Researcher: The target is an ArsR/SmtB family metalloregulatory transcription factor from Lactococcus, with this sequence: MDLKTQFSDLTGFLQALGNTNRQDIIMALLDNLSCEGLRVEEIAHKINLSRPATSHHLKVLKSVNMVDFKREGTKNHYYLTHNTENIKRLKDLLDNTLEIMEEKS

The starting design is an 81-residue minibinder: GEEDLEERVERTLAALRGKDPVLARVFAERFSNERIARVYDLIEEAAEEGPGEDPDEGIAEVFRSVAEDDPEALAAYRALR

Structure prediction before any mutation:
């Protein structure tokens, strides 16, 4: 698969990761891998953002399979998905790019 | 009634204009009334989960976050600031 196709396949994923608020959400979830996930208000507090803005970012992260949620009572608890396919695709893209750049140096 | 959508959007844009007039202009020029109303729905959904001080206090944060994900809106926003 050529690099242009790899980049094109990952455009949405890269856009999702390229936002500092979404990076902060990912870090907050990484710091809380103890399994139950976090509610939106907990995430909002940790990243110092309003709940509706946090909810927007979570929807974007869910759309690219970075997070998922489970409902407990009336509240959704968000956690990092176990689906690592997009992460693996990004790693492959970076490995391929690096190989080419090192060969041309 | 159905005028509620236009009335709701006008109130939303007025509140946004009070916080970030350039951002309000970007949304008014580039987004449908339905899309603007859906962004405001995020604020109403958050109010359902607990009391906020002012439902419009975070309005610029929400709309800015949405604009950041739309490359043309973001470019227009940066060009006007």
């Amino acid at each position: 698969m050529d690099l242009k196709t790899q980049f094109s396949d990952l455009t949405g994923f890269l856009q999702a990761l390229g936002n500092t608020n979404r990076q902060d959400i990912i870090m907050a979830l990484l710091d809380n891998l103890s399994c139950e996930g976090l509610r939106v208000e907990e995430i909002a507090h940790k990243i110092n953002l309003s709940r509706p803005a946090t909810s927007h970012h979570l929807k974007v992260l869910k759309s690219v399979n970075m997070v998922d949620f489970k409902r407990e009572g009336t509240k959704n608890h968000y956690y990092l998905t176990h689906n690592t396919e997009n992460i693996k695709r990004l790693k492959d893209l970076l490995d391929n790019t690096l190989e080419i750049m090192e060969e041309k140096s | 009634g159905e005028e509620d959508l236009e009335e709701r959007v006008e109130r939303t844009l007025a509140a946004l204009r009070g916080k970030d007039p350039v951002l309000a202009r970007v949304f008014a020029e580039r987004f449908s009334n339905e899309r603007i109303a859906r962004v405001y729905d995020l604020i109403e959904e958050a109010a359902e989960e607990g009391p906020g001080e002012d439902p419009d206090e975070g309005i610029a944060e929400v709309f800015r976050s949405v604009a950041e994900d739309d490359p043309e809106a973001l470019a227009a926003y940066r060009a006007l600031r």

How does it sit on the target?

Modeller: It uses its third and fourth helices. On helix 3, L42 rests against target H56 and K59, I43 against target P52, and A46 against target R51 and P52, with a backbone hydrogen bond to that arginine. E45 and E49 form salt bridges with target K59 and K75, respectively.

On helix 4, E61 lies against target L49 and hydrogen-bonds to target S50. V62 covers target P52 and A53, and V66 meets target H56. S65 hydrogen-bonds to target H57 and E68 to target N19, while D69 makes a salt bridge with target R22 and a hydrogen bond to target H56. All structures and effects on binding here are computed, not measured.

Researcher: What happens with E61->I and D69->H in the binder?

Modeller: The pair is predicted to impair binding severely. The mutant cannot be placed reliably on the target, so its contacts are unknown. Isoleucine cannot make the glutamate's hydrogen bonds to target S50, and histidine offers target R22 no negative charge. Either loss on helix 4 could be responsible.

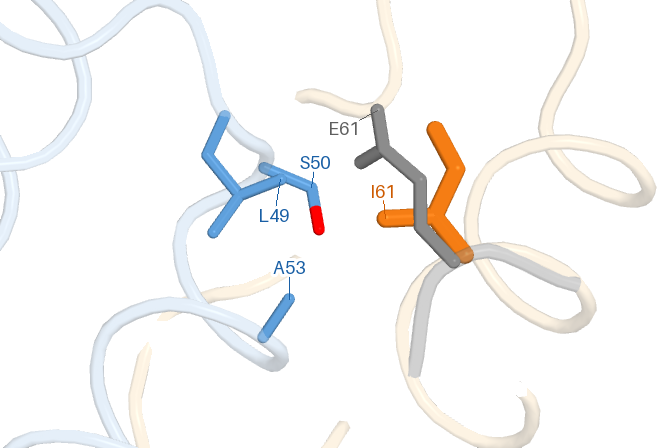
E61->I is overlaid on the earlier pose near target L49, S50 and A53, with the old side chain gray, the new one orange and target residues blue. Here and below, any dashes link polar atoms that lie close in one sampled model; only those that persist from model to model count as bonds in the text.

Researcher: And V62->M with S65->K?

Modeller: This is a far poorer predicted binder than the start, again without a dependable pose. Both helix 4 side chains grow longer. Methionine may crowd target P52 and A53, where valine fits, or lysine may be unsuited to the serine's place beside target H57.

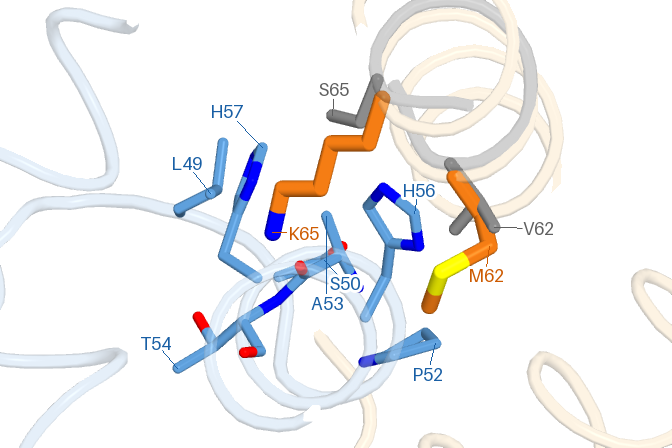
V62->M and S65->K are overlaid on the earlier pose near target P52, A53, H56 and H57.

Researcher: What about R38->E and L42->N on helix 3?

Modeller: Together they are predicted to improve binding, and this mutant becomes the working design. Position 38 has no lasting target contact with either side chain. N42 keeps the leucine's contact with target K59 but not target H56. Elsewhere, I43 and A46 lose their packing, while E49 gains a hydrogen bond to the backbone of target N76 and the binder's loop residue E53 gains a salt bridge with target R51. Extra negative charge may suit this basic surface, but neither mutation can be credited alone.

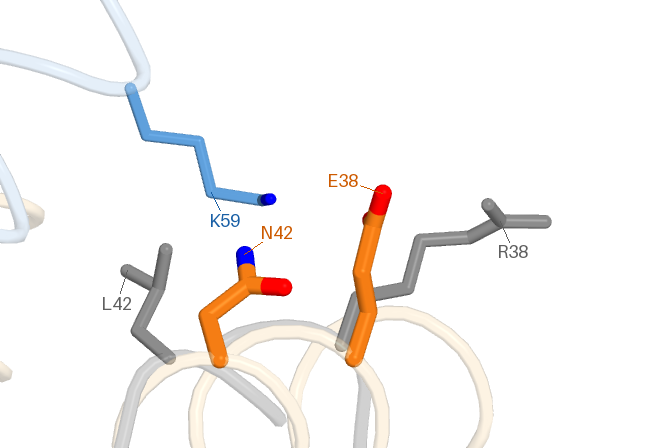
L42->N and R38->E are shown with target K59, the old binder overlaid on the new pose.

Researcher: How do S65->A and L80->A fare on that background?

Modeller: They give a better predicted binder, and both join the working design. Before the change, S65 on helix 4 only grazes target A53, H56 and H57; alanine still brushes the two histidines. Position 80, on helix 5, has no persistent contact either way. The hydrogen bond from E49 to target N76 remains but no longer uses that residue's backbone. These small differences do not clearly explain the gain.

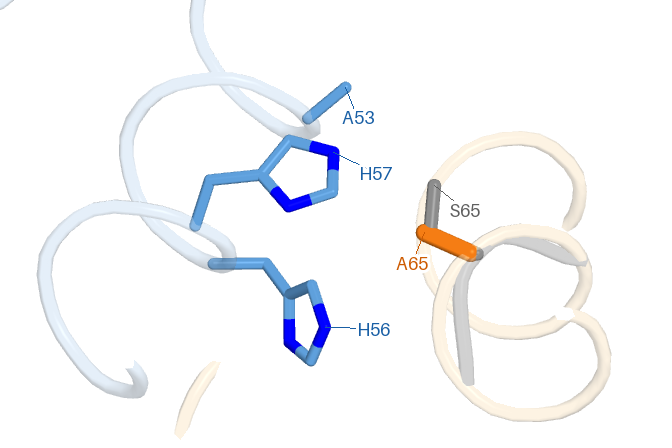
S65->A is shown beside target A53, H56 and H57.

Researcher: What do A46->G and E49->A do?

Modeller: Predicted binding falls sharply. On helix 3, the backbone hydrogen bond from position 46 to target R51 fades to a slight touch, and A49 only skims target P52 instead of bonding to target N76. The binder shifts, losing the E53 bridge to target R51, though N42 gains a backbone hydrogen bond to target K59. Glycine may loosen the helix, and alanine lacks the glutamate's polar tip.

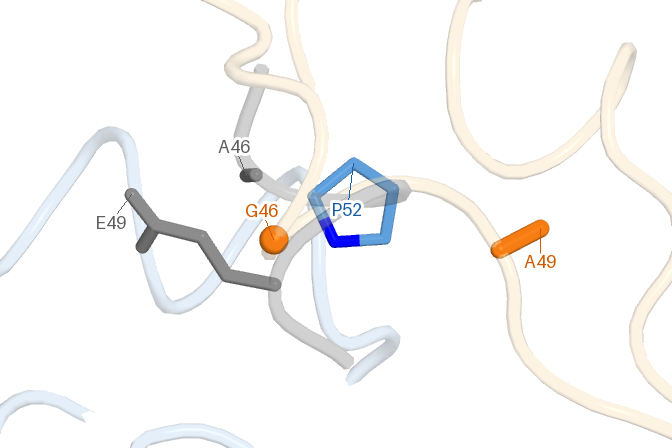
E49->A and A46->G are shown with target P52, the old binder overlaid on the new pose.

Researcher: And E53->Y with A65->S?

Modeller: That mutant is a much poorer predicted binder. In the loop, tyrosine leans on target P52 in place of the salt bridge to target R51. The restored serine hydrogen-bonds to target H57, and D69 adds a backbone hydrogen bond to target Q15. The lost charge pair may outweigh these additions, although the serine could also carry a cost.

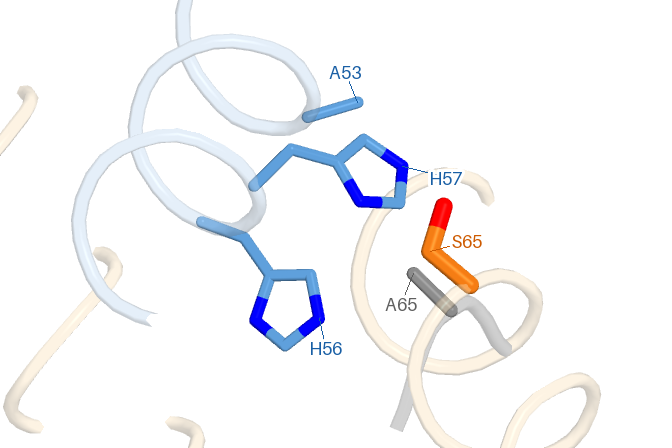
A65->S is shown beside target A53, H56 and H57.

Researcher: What about E49->Q alone?

Modeller: It is predicted to impair binding. Glutamine is about the same size and still hydrogen-bonds to target N76, but it is neutral. This suggests that the charge itself matters at this spot on helix 3, near target R51.

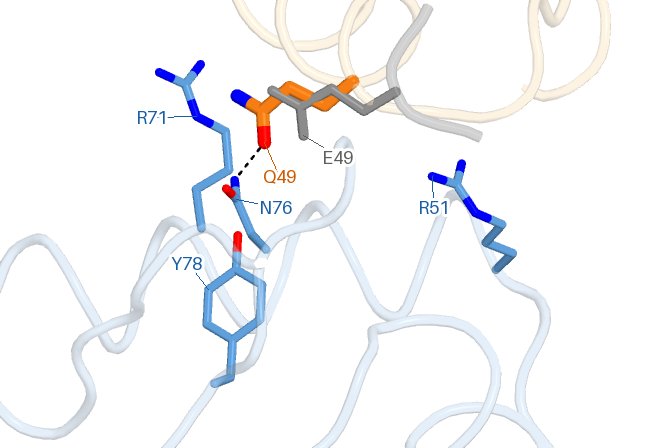
E49->Q is shown among target R51, R71, N76 and Y78.

Researcher: Suppose helix 4 takes V62->L and V66->N.

Modeller: Binding is expected to be far weaker. L62 meets target P52 and H56, as the working design's valine does, and N66 presses closer to that histidine. N42 gains a hydrogen bond to target K59 and A46 regains its packing, but the links from E49 to target N76 and from E53 to target R51 disappear. Closer contact here may come at the expense of those polar links.

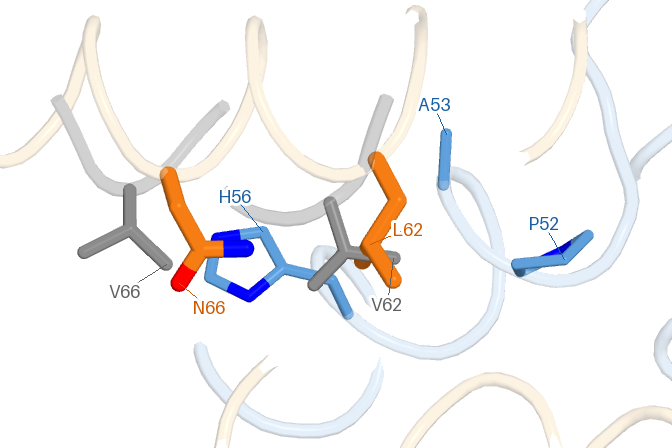
V62->L and V66->N are shown against target P52, A53 and H56.

Researcher: What comes of G58->A with D69->H?

Modeller: They are predicted to impair binding greatly, leaving no trustworthy pose. G58 on helix 4 lies just within reach of target P52, so a methyl group might crowd it. Histidine again removes the charge that pairs with target R22, a plausible cause that this double change cannot isolate.

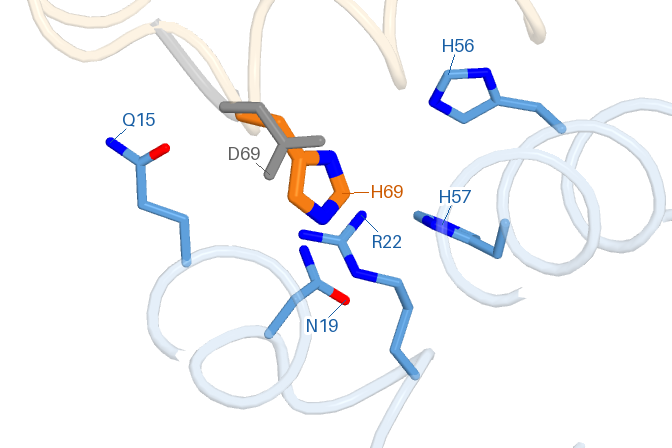
D69->H is overlaid on the earlier pose near target Q15, N19, R22, H56 and H57.

Researcher: And N42->E with G50->D, both on helix 3?

Modeller: Predicted binding is essentially unchanged, so the working design stays. E42 keeps the contact with target K59 and adds packing and a hydrogen bond to target H56. D50, like the glycine, only brushes target R51 and K75. The added contacts bring no evident net benefit.

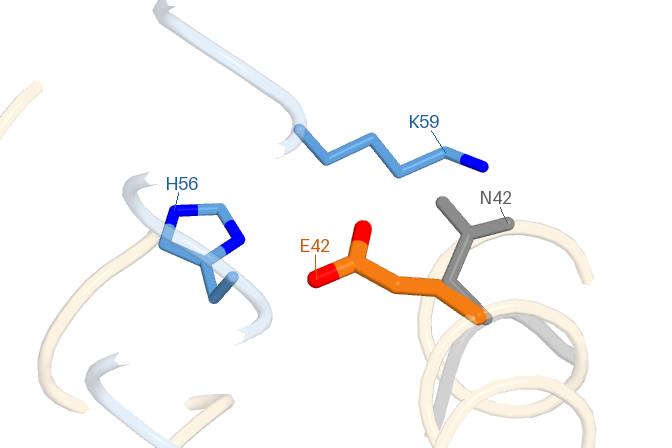
N42->E is shown beside target H56 and K59.

Researcher: How about E53->K and V66->M?

Modeller: The result is a far poorer predicted binder. Lysine puts a positive charge where the loop paired with target R51, and finds no stable partner. Methionine lies more fully against target H56 than valine does. The binder moves, picking up some packing but losing the E49 bond to target N76 and the V62 contact with target H56. Charge repulsion, added bulk or both could be at work.

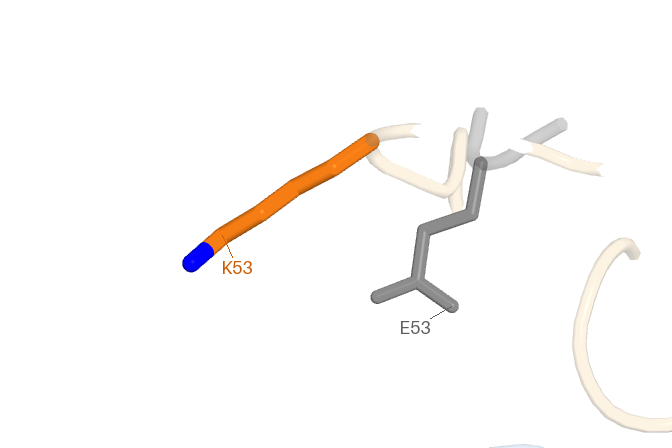
E53->K is shown with the old binder overlaid on the new pose and no target residue near enough to draw.

Researcher: What happens with A65->H and V66->H?

Modeller: Modelled binding drops steeply. Two light contacts on helix 4 become substantial: H65 sits against target L49, A53 and H57, H66 against target H56, and each hydrogen-bonds to its neighbouring target histidine. E61 gains contact with target A53, while V62 loses target H56. Burying bulky polar rings may cost more than their bonds repay.

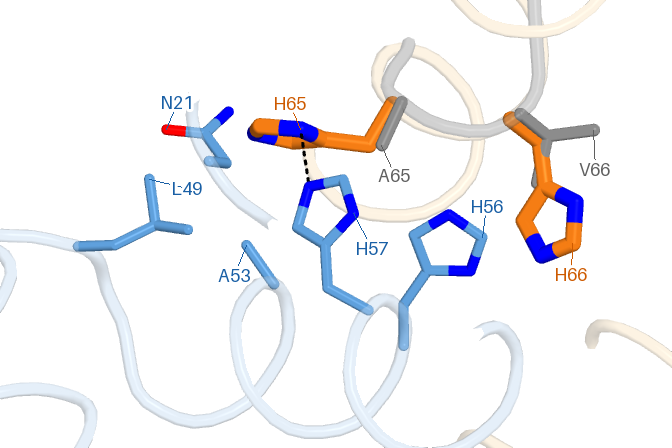
A65->H and V66->H are shown with target N21, L49, A53, H56 and H57.

Researcher: And N42->D by itself?

Modeller: It makes a poorer predicted binder. Aspartate turns the contact with target K59 into a salt bridge, and A46, V62 and D69 pick up contacts, but E49 loses its bond to target N76. Since glutamate at 42 is tolerated alongside G50->D, charge alone seems an unlikely cause. The shorter acid may pull helix 3 into a less favorable position.

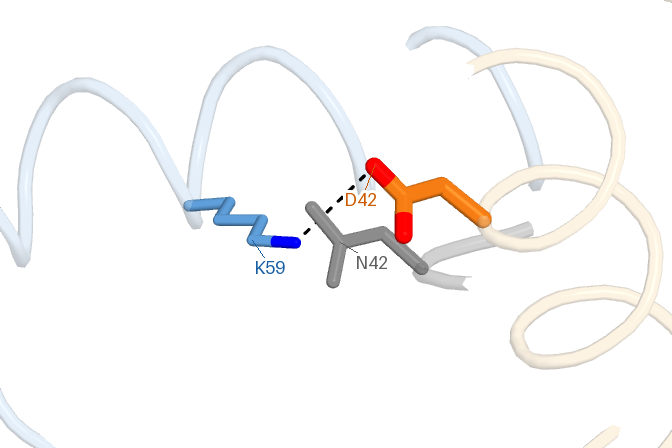
N42->D is shown beside target K59.

Researcher: What do E61->Q and D69->K do?

Modeller: They are predicted to impair binding heavily, and no reliable placement emerges. Glutamine could in principle preserve the hydrogen bond to target S50, whereas lysine would face target R22 with a like charge. That reversal is a reasonable suspect, but helix 4 loses two acids at once.

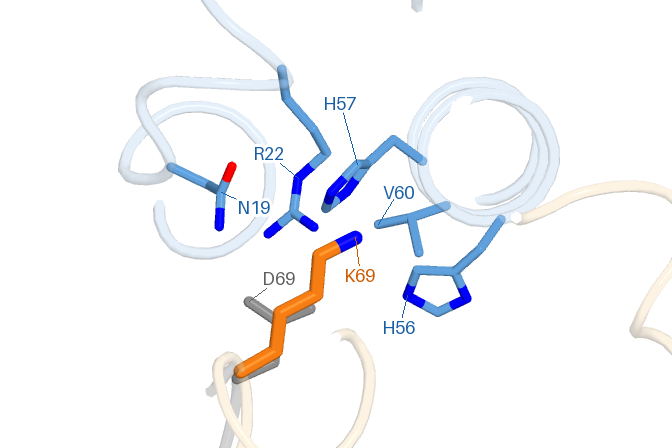
D69->K is overlaid on the earlier pose near target N19, R22, H56, H57 and V60.

Researcher: What about E49->I with G50->E?

Modeller: This mutant is a poorer predicted binder. Isoleucine gives up the bond to target N76 and holds no other contact. The pose changes, with E50 forming a salt bridge to target K75, which glycine only grazes, and N42 hydrogen-bonding to target K59. An acid one position along apparently does not fully replace E49.

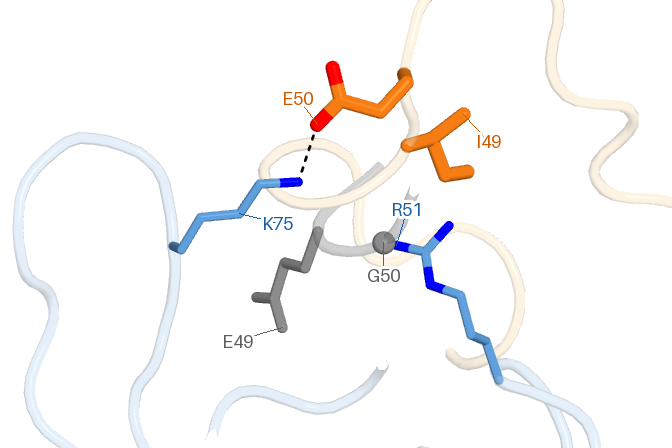
E49->I and G50->E are shown with target R51 and K75, the old binder overlaid on the new pose.

Researcher: And P51->D, in the binder's loop after helix 3?

Modeller: It is predicted to improve binding and enters the working design. Proline lightly touches target R51 and K75, while aspartate just reaches the lysine, so direct contacts do not explain the gain. Longer-range attraction to those basic residues, or a loop freed from proline's constraint, might contribute.

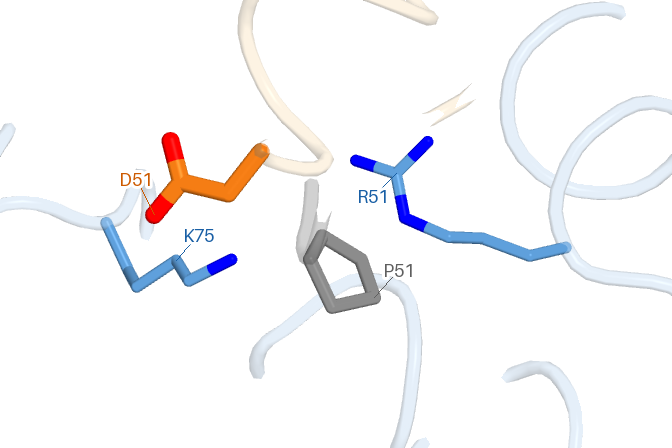
P51->D is shown near target R51 and K75.

Researcher: From there, how do E49->I and A65->Y fare?

Modeller: They weaken predicted binding. In the current working design, E49 has a salt bridge with target R51, packing and a hydrogen bond with target N76, and a backbone hydrogen bond to target K75. Isoleucine keeps only the backbone bond. Tyrosine replaces alanine's light touch with packing against target A53 and H57 and a hydrogen bond to target N21, which apparently does not compensate.

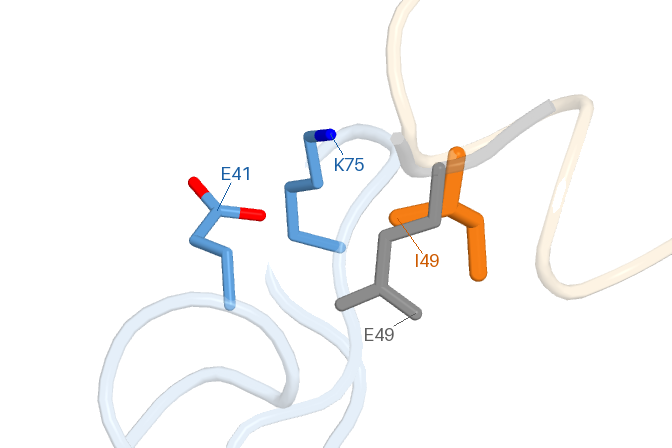
E49->I is shown with target E41 and K75, the old binder overlaid on the new pose.

Researcher: And E49->M with V66->L?

Modeller: That is a far poorer predicted binder. Methionine likewise retains only the backbone bond to target K75, while leucine lies more firmly against target H56. The binder shifts, and both N42 and E45 lose target K59. The missing acid and the extra bulk may each play a part.

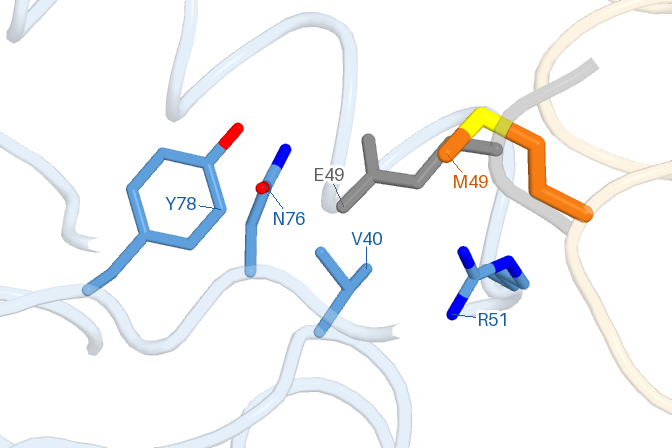
E49->M is shown among target V40, R51, N76 and Y78.

Researcher: Which design comes out best overall?

Modeller: The one carrying R38->E, L42->N, P51->D, S65->A and L80->A. It is a far better predicted binder than the start, with a confidently modelled interface. Its sequence is: GEEDLEERVERTLAALRGKDPVLARVFAERFSNERIAEVYDNIEEAAEEGDGEDPDEGIAEVFRAVAEDDPEALAAYRAAR

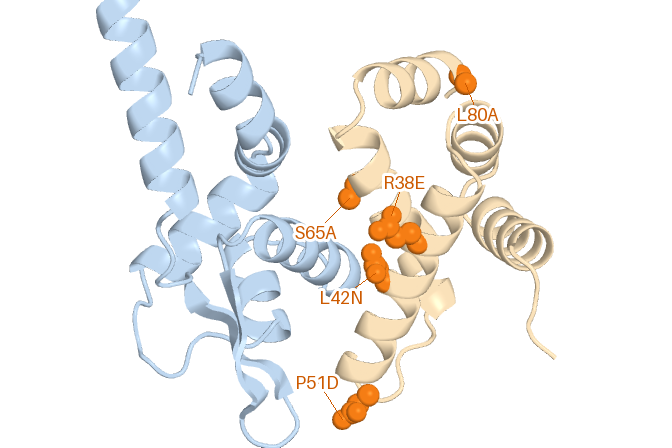
The whole final complex is shown with the target pale blue, the binder pale orange and side chains that differ from the start as orange spheres.

Researcher: So what does this target want from a binder?

Modeller: The predictions favor acids placed against its basic residues: E45 at target K59, E49 and E53 at target R51, and D69 at target R22. E49 also bonds to target K75 and N76, and D69 to target N19. The case for E49 is clearest, since even glutamine lowers predicted binding. Support for E53 and D69 comes from double mutants, and for E45 only from the structure. Aspartate is also favored over proline at binder position 51.

Around those charges, the predictions favor compact side chains: N42 against target K59, A46 with its backbone bond to target R51, V62 on target P52 and H56, and A65 and V66 lightly touching the target's histidines. E61 supplies a hydrogen bond to target S50. They argue against removing or reversing the interface acids and against enlarging binder positions 62, 65 and 66, although those enlargements all come with a second mutation. Additional contacts are not enough, especially when they displace the binder's links to target R51 and N76.